# Editing a minibinder for a bacterial GNAT acetyltransferase

The target is a bacterial acetyltransferase of the GNAT family.

Target sequence: MHAFDIDKLRQPGVTFWSAWFGEEIAGCGALKRLDAWRGELKSMRVADAFLGRGVGRAMLEHLIAEARKRGMRSLWLETGSSAAFTPALRLYESAGFVRCGPFDGYTDDPFSVFMTREL

Starting binder sequence: MKKTPTEKILELLNSGNIVSSPDPEYLEGLKEFIRQSRGPREVAVVTLPDGTVIRIFETDLPQQ

Structure prediction before any mutation:
Amino acid sequence: MHAFDIDKLRQPGVTFWSAWFGEEIAGCGALKRLDAWRGELKSMRVADAFLGRGVGRAMLEHLIAEARKRGMRSLWLETGSSAAFTPALRLYESAGFVRCGPFDGYTDDPFSVFMTREL
Amino acid sequence: MKKTPTEKILELLNSGNIVSSPDPEYLEGLKEFIRQSRGPREVAVVTLPDGTVIRIFETDLPQQ
Repeated sequence: MHAFDIDKLRQPGVTFWSAWFGEEIAGCGALKRLDAWRGELKSMRVADAFLGRGVGRAMLEHLIAEARKRGMRSLWLETGSSAAFTPALRLYESAGFVRCGPFDGYTDDPFSVFMTREL
Repeated sequence: MKKTPTEKILELLNSGNIVSSPDPEYLEGLKEFIRQSRGPREVAVVTLPDGTVIRIFETDLPQQ
């Protein structure tokens, strides 16, 4: 544990959302401001009981709308390259994201896929 | 004893289907932020394609 991890947590411009069906959590996601124009989608999760029911899409559309409301001009994300991430890649592509190189201090990594879209 | 909303969020972050940002160091920081946050507030209601209604809640970072 070191002070730089706490500083990352305390940086302004990170907001977290959760999605619920009654008392059941269905999904979550976060938006981090990278700079005046760019946002990063982080920590997107979908609960097992809600797979294939549109929760990922609903969360993604919420984050896109919020990013626009905050004046961001593009969104960026990192996800995995393995077959386990194929549904995530399909979701992002269907929402207008395209593959790109590493951003915001990320390095090129064969286990990572980077994507971006204009807002 | 029922799990709290915070415990359910932390469980989802640990074991939910990962869609983005698998960085474990970032995840631990986010969990601590959530533990310290005030209760989230509802900001949206969304109807899924199957007619299921979900409610979206927002949690901001603590004041620093």

All structures and binding effects described here are predicted by computation, and none has been measured experimentally.

1. What do S20A and P22D do to the starting binder? The modelled interface improves, and this variant becomes the working design. Binder Pro22 only grazes target Glu78, whereas Asp22 hydrogen-bonds to target Ser43 and forms a salt bridge with target Arg45. Binder Ala20 gives up serine's hydrogen-bonding hydroxyl and rests against target Met44. The new charge pair plausibly helps, though the two edits are not tested separately.

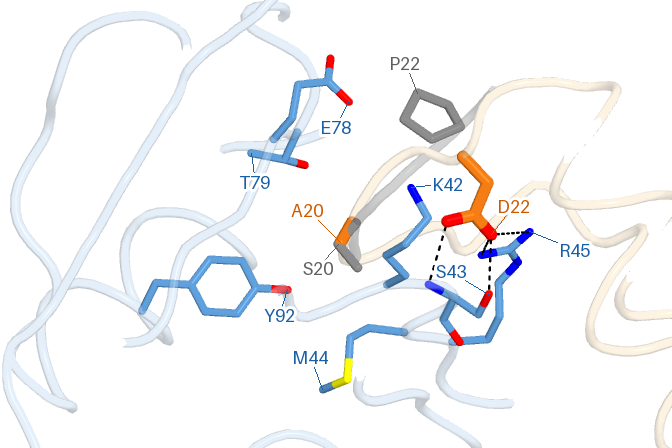
S20A and P22D near target Ser43, Met44 and Arg45, with old side chains gray, new ones orange and target residues blue. Here and below, any dashes link polar atoms that lie close in one sampled model; only those that persist from model to model count as bonds in the text.

2. How does the working design respond to D22E, A44P and P49A? This variant is strongly disfavored by the calculation and is dropped. Binder Glu22 keeps the negative charge but loses aspartate's bonds to target Ser43 and Arg45, suggesting that side-chain length matters here. Binder positions 44 and 49 have little contact to lose, although proline in a strand at 44 could also disturb the fold.

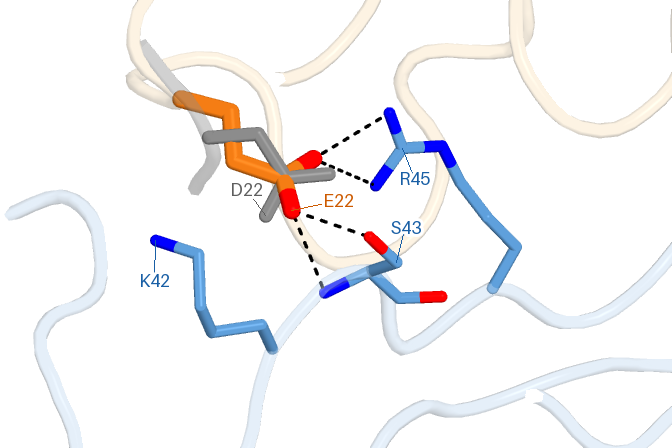
D22E beside target Lys42, Ser43 and Arg45.

3. What follows from L12N with L48V? The variant is far less likely to bind, by the model, so neither edit is kept. Leu12, in the binder's first helix, nestles among target Ile25, Gly27, Cys28, Arg45 and Ala47. Asn12 merely brushes that arginine, and the binder shifts position. Binder Val48 still meets target Gly54 and Val55, making the loss of nonpolar packing at 12 the likelier cause.

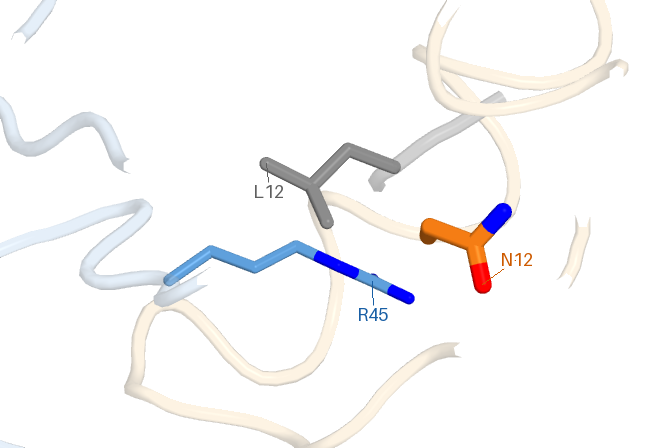
L12N near target Arg45, with the old binder overlaid on the new pose.

4. How do L12Q, D22N and I56V fare together? The modelled interface deteriorates sharply, and the working design stands. The binder moves, and its Gln12 hydrogen-bonds to target Ser43 and Arg45 in place of leucine's broad packing. Neutral binder Asn22 loses the Arg45 salt bridge, while binder Val56 keeps target Trp17 and His62 but loses Met59. Any of these losses could contribute.

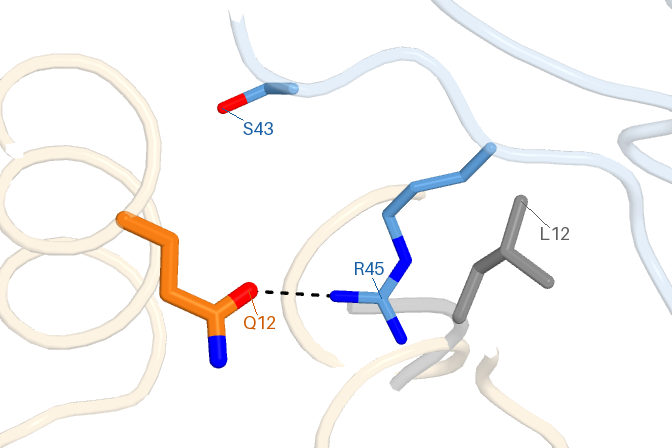
L12Q near target Ser43 and Arg45, with the old binder superimposed on the new pose.

5. What is the effect of P5R, N14D and Y26E? They are expected to enhance affinity and are all carried forward. In the binder's second helix, Tyr26 lies against target Gln11, Val14 and Lys42, while Glu26 forms salt bridges with target Lys32 and Lys42. Binder Arg5 retains contact with target Trp20, adding a salt bridge to target Glu23 and a hydrogen bond to the Gly22 backbone. Binder Asp14 has no lasting partner. Better charge matching may explain the gain.

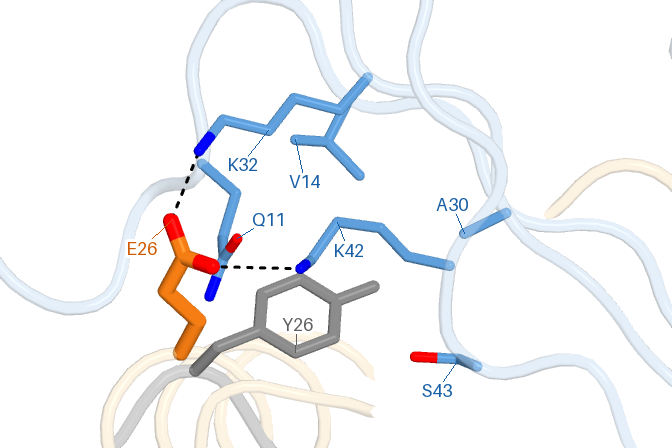
Y26E among target Gln11, Val14, Lys32 and Lys42.

6. What happens with N17P and D23T? The pair is expected to reduce affinity and is set aside. Asn17, in the binder's first strand, hydrogen-bonds to the target Val46 backbone and to Asp48, and leans on target Leu51. Proline, lacking both a backbone NH and a polar side chain, loses these contacts. That probably matters more than the faint contact between binder Asp23 and target Lys42.

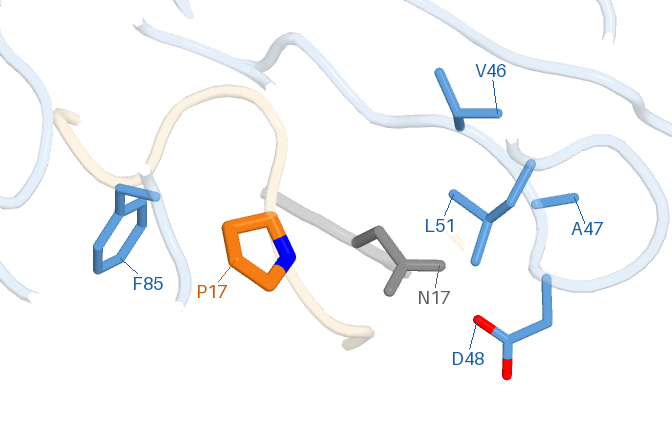
N17P beside target Val46, Asp48 and Leu51.

7. Where do E7D, D23S and R38K leave the design? Predicted binding is about the same, and the edits are not adopted. Binder positions 7 and 38 make no sustained target contact before or after, and binder Ser23 loses only a glancing approach to target Lys42. These side chains appear to contribute little to the interface.

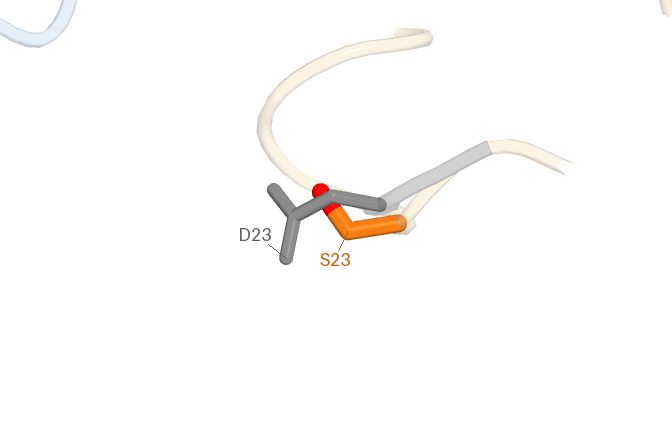
D23S, with no target residue near enough to draw.

8. What does the model make of L13F and S21E? It finds the variant less likely to bind, so the working design stays. Binder Phe13 keeps leucine's contacts with target Phe16 and Cys28 and adds packing against Arg45. Binder Glu21 preserves the backbone bond to target Glu78 and also reaches Thr79, but binder Ala20 loses its backbone bond to target Arg45. Crowding by the ring or repulsion between the glutamates is possible, but the contacts do not settle the cause.

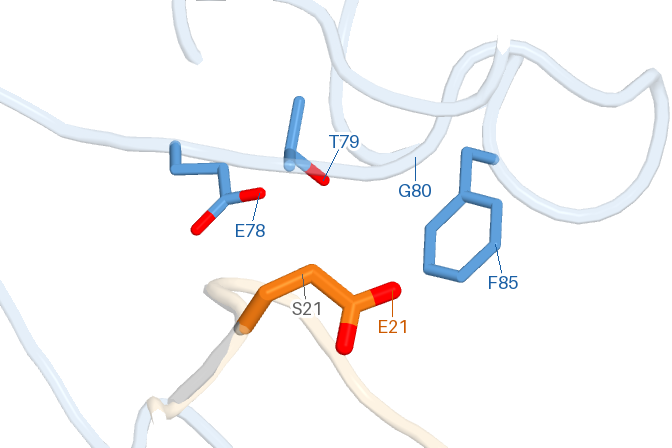
S21E near target Glu78, Thr79, Gly80 and Phe85.

9. How does a variant with L12M, A20G and E32N compare? It is disfavored by the calculation and discarded. Binder Met12 occupies much the same patch as leucine, and binder position 32 has no steady partner either way. Binder Gly20 loses alanine's packing with target Lys42 and Met44 and its backbone bonds to target Met44 and Arg45. Binder Asn17 also loses its backbone pairing with target Val46, so glycine's flexibility may loosen the strand.

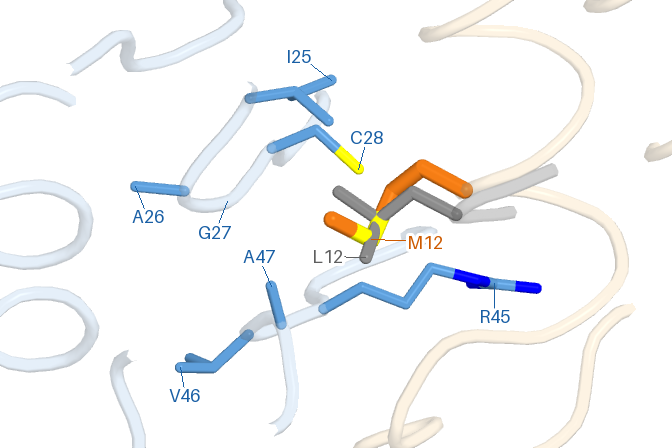
L12M among target Ile25, Cys28, Arg45 and Ala47.

10. What comes of R5K, A20K and L30S? A large drop in affinity is predicted, and none is retained. Binder Lys20 leaves alanine's site by target Met44 for target Pro87 as the binder shifts, and neighboring backbone bonds to target Glu78, Thr79 and Tyr92 disappear. Binder Ser30 loses leucine's contact with target Phe16, while binder Lys5 still meets target Trp20. Excess bulk at 20 and lost nonpolar surface at 30 are both plausible causes.

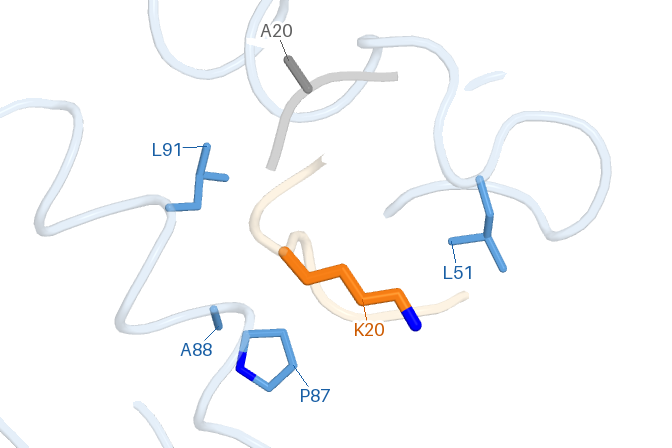
A20K near target Leu51, Pro87, Ala88 and Leu91, with the old binder overlaid on the new pose.

11. How do D23S, Q36N and P40E affect the prediction? The variant is more likely to bind, by the model, and becomes the working design. Glu40, in the binder's second strand, only skims target Ser18 and Trp20, and binder Ser23 and Asn36 have no stable partners. Binder Arg5 even loses its bonds to target Gly22 and Glu23. The contacts do not explain this gain.

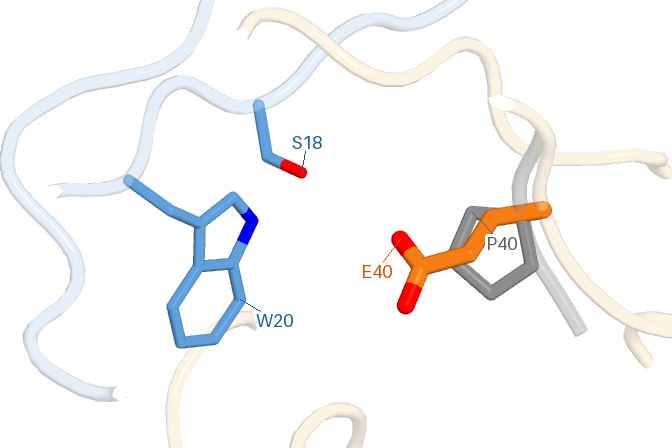
P40E near target Ser18 and Trp20.

12. What results from N17Q with I56A? The modelled interface deteriorates greatly, and both edits are rejected. Binder Gln17 keeps the backbone pairing with target Val46 but loses asparagine's side-chain bonds to target Val46 and Asp48. In the binder's third strand, Ala56 no longer reaches target Trp17, Met59 and His62. Both a precise polar fit and nonpolar packing are lost, and their shares cannot be separated.

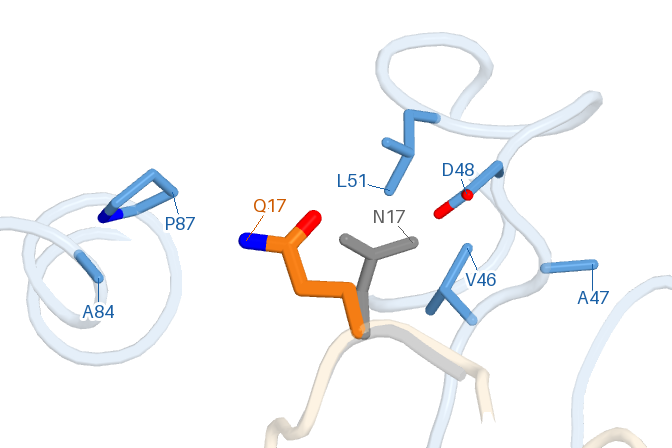
N17Q beside target Val46, Asp48 and Leu51.

13. What about S23D, N36Q and S37A? The calculation shows no clear preference, leaving the working design in place. Binder Asp23 regains a slight contact with target Lys42, while binder Gln36 and Ala37 make no steady ones. Since this undoes two edits from variant 11 at no evident cost, P40E may account for that earlier gain, although S37A clouds the comparison.

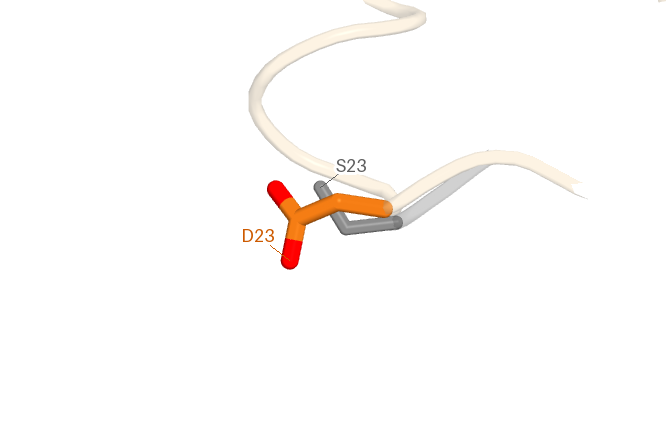
S23D, with no target residue within drawing distance.

14. Which way do D22R and F57K move the design? They are expected to reduce affinity and are not kept. Binder Arg22 abandons target Ser43 and Arg45 for a salt bridge with target Glu78 and hydrogen bonds to target Phe111 and Ser112. Binder Lys57 retains the backbone bond to target Ser18 and contact with Trp20. Arginine's new partners may not make up for aspartate's, though losing the aromatic ring at 57 could also matter.

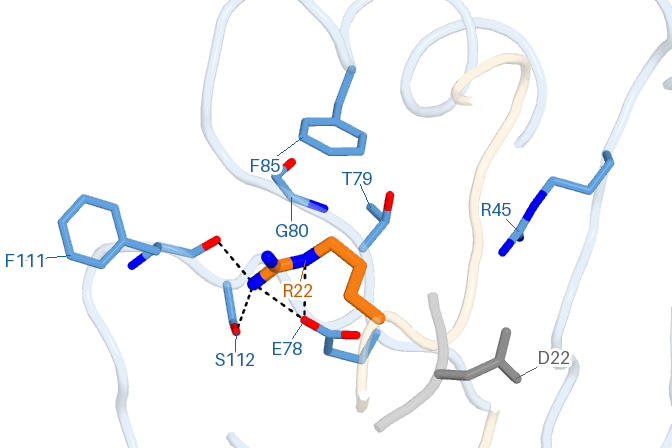
D22R among target Arg45, Glu78, Phe111 and Ser112.

15. How does the interface take I18V, V46S and I54V? Expected affinity holds roughly steady, and the working design is unchanged. Binder Val18 still touches target Arg45 and Phe85, and binder Val54 still lies against target Trp20. Binder position 46 hardly meets target Ala58 in either form. A slightly smaller branched side chain seems sufficient at 18 and 54.

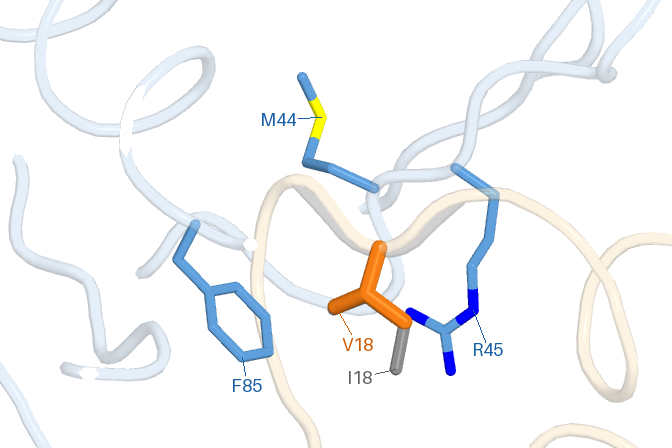
I18V beside target Met44, Arg45 and Phe85.

16. What is predicted for R55Q and F57L? The variant is about as likely to bind, by the model, and is not adopted. Binder positions 55 and 57 keep their backbone bonds to target Trp20 and Ser18, respectively, and leucine takes over phenylalanine's contact with that tryptophan. Strand pairing relies on main-chain atoms, which probably explains the tolerance.

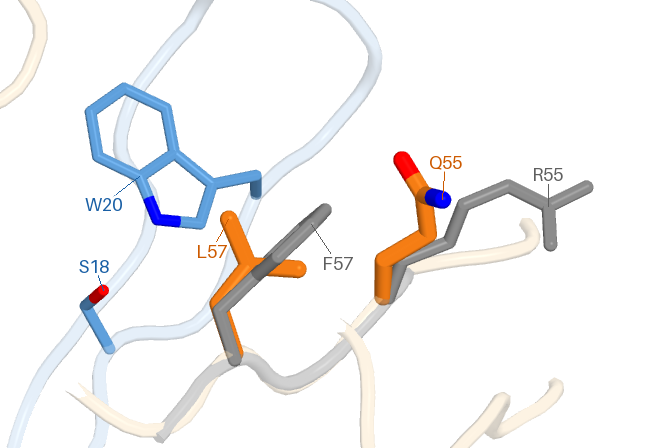
F57L and R55Q alongside target Ser18 and Trp20.

17. What do I18E, V19F and E26F bring? The modelled interface is about as good as before, so the edits are not carried forward. Binder Glu18 adds a salt bridge to target Arg45, and binder Phe19 keeps its backbone bonds while reaching target Pro87, Ala88 and Leu91. Binder Phe26 trades the salt bridges with target Lys32 and Lys42 for packing against target Gln11, Val14 and Lys42. Gains and losses may cancel.

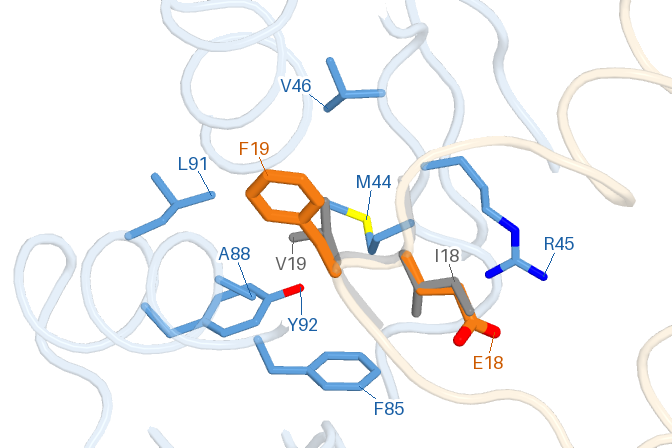
V19F and I18E among target Met44, Arg45, Phe85, Ala88 and Leu91.

The best design overall is variant 11, which the calculation strongly favors over the start and models with a confident interface. It carries P5R, N14D, S20A, P22D, D23S, Y26E, Q36N and P40E.

Final binder sequence: MKKTRTEKILELLDSGNIVASDSPEELEGLKEFIRNSRGEREVAVVTLPDGTVIRIFETDLPQQ

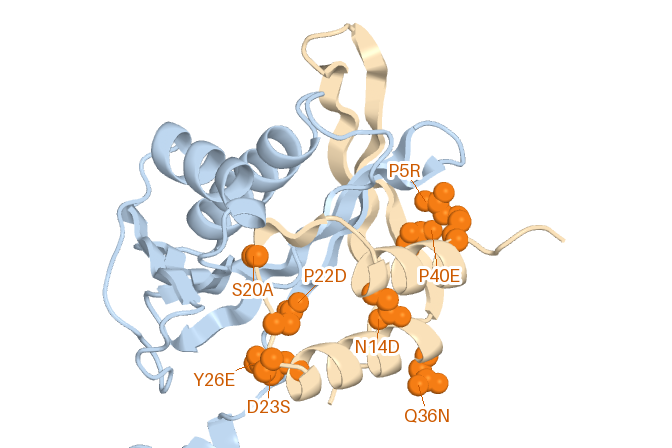
The final complex, with the target pale blue, the binder pale orange and side chains that differ from the start as orange spheres.

The predictions favor a binder that pairs its backbone with the target in two regions: binder residues 17 to 21 with target Met44, Val46 and Glu78, and binder residues 55 to 59 with target Phe16, Ser18 and Trp20. Because edits come in groups, side-chain preferences are inferences. On the binder, they point to leucine at 12 for the patch around target Ile25 and Cys28, isoleucine at 56 for target Trp17, Met59 and His62, and a nonpolar residue at 30 for target Phe16. They also favor asparagine at 17, compact alanine at 20, aspartate at 22 facing target Ser43 and Arg45, and possibly glutamate at 26 facing target Lys32 and Lys42.

Binder positions 18, 19, 54, 55 and 57 appear to tolerate some change. The calculation disfavors variants with polar residues at 12, proline or glutamine at 17, glycine or lysine at 20, or smaller side chains at 30 and 56. Even close relatives of binder Asp22, glutamate and asparagine, lose its modelled contacts, so both length and charge seem worth preserving there.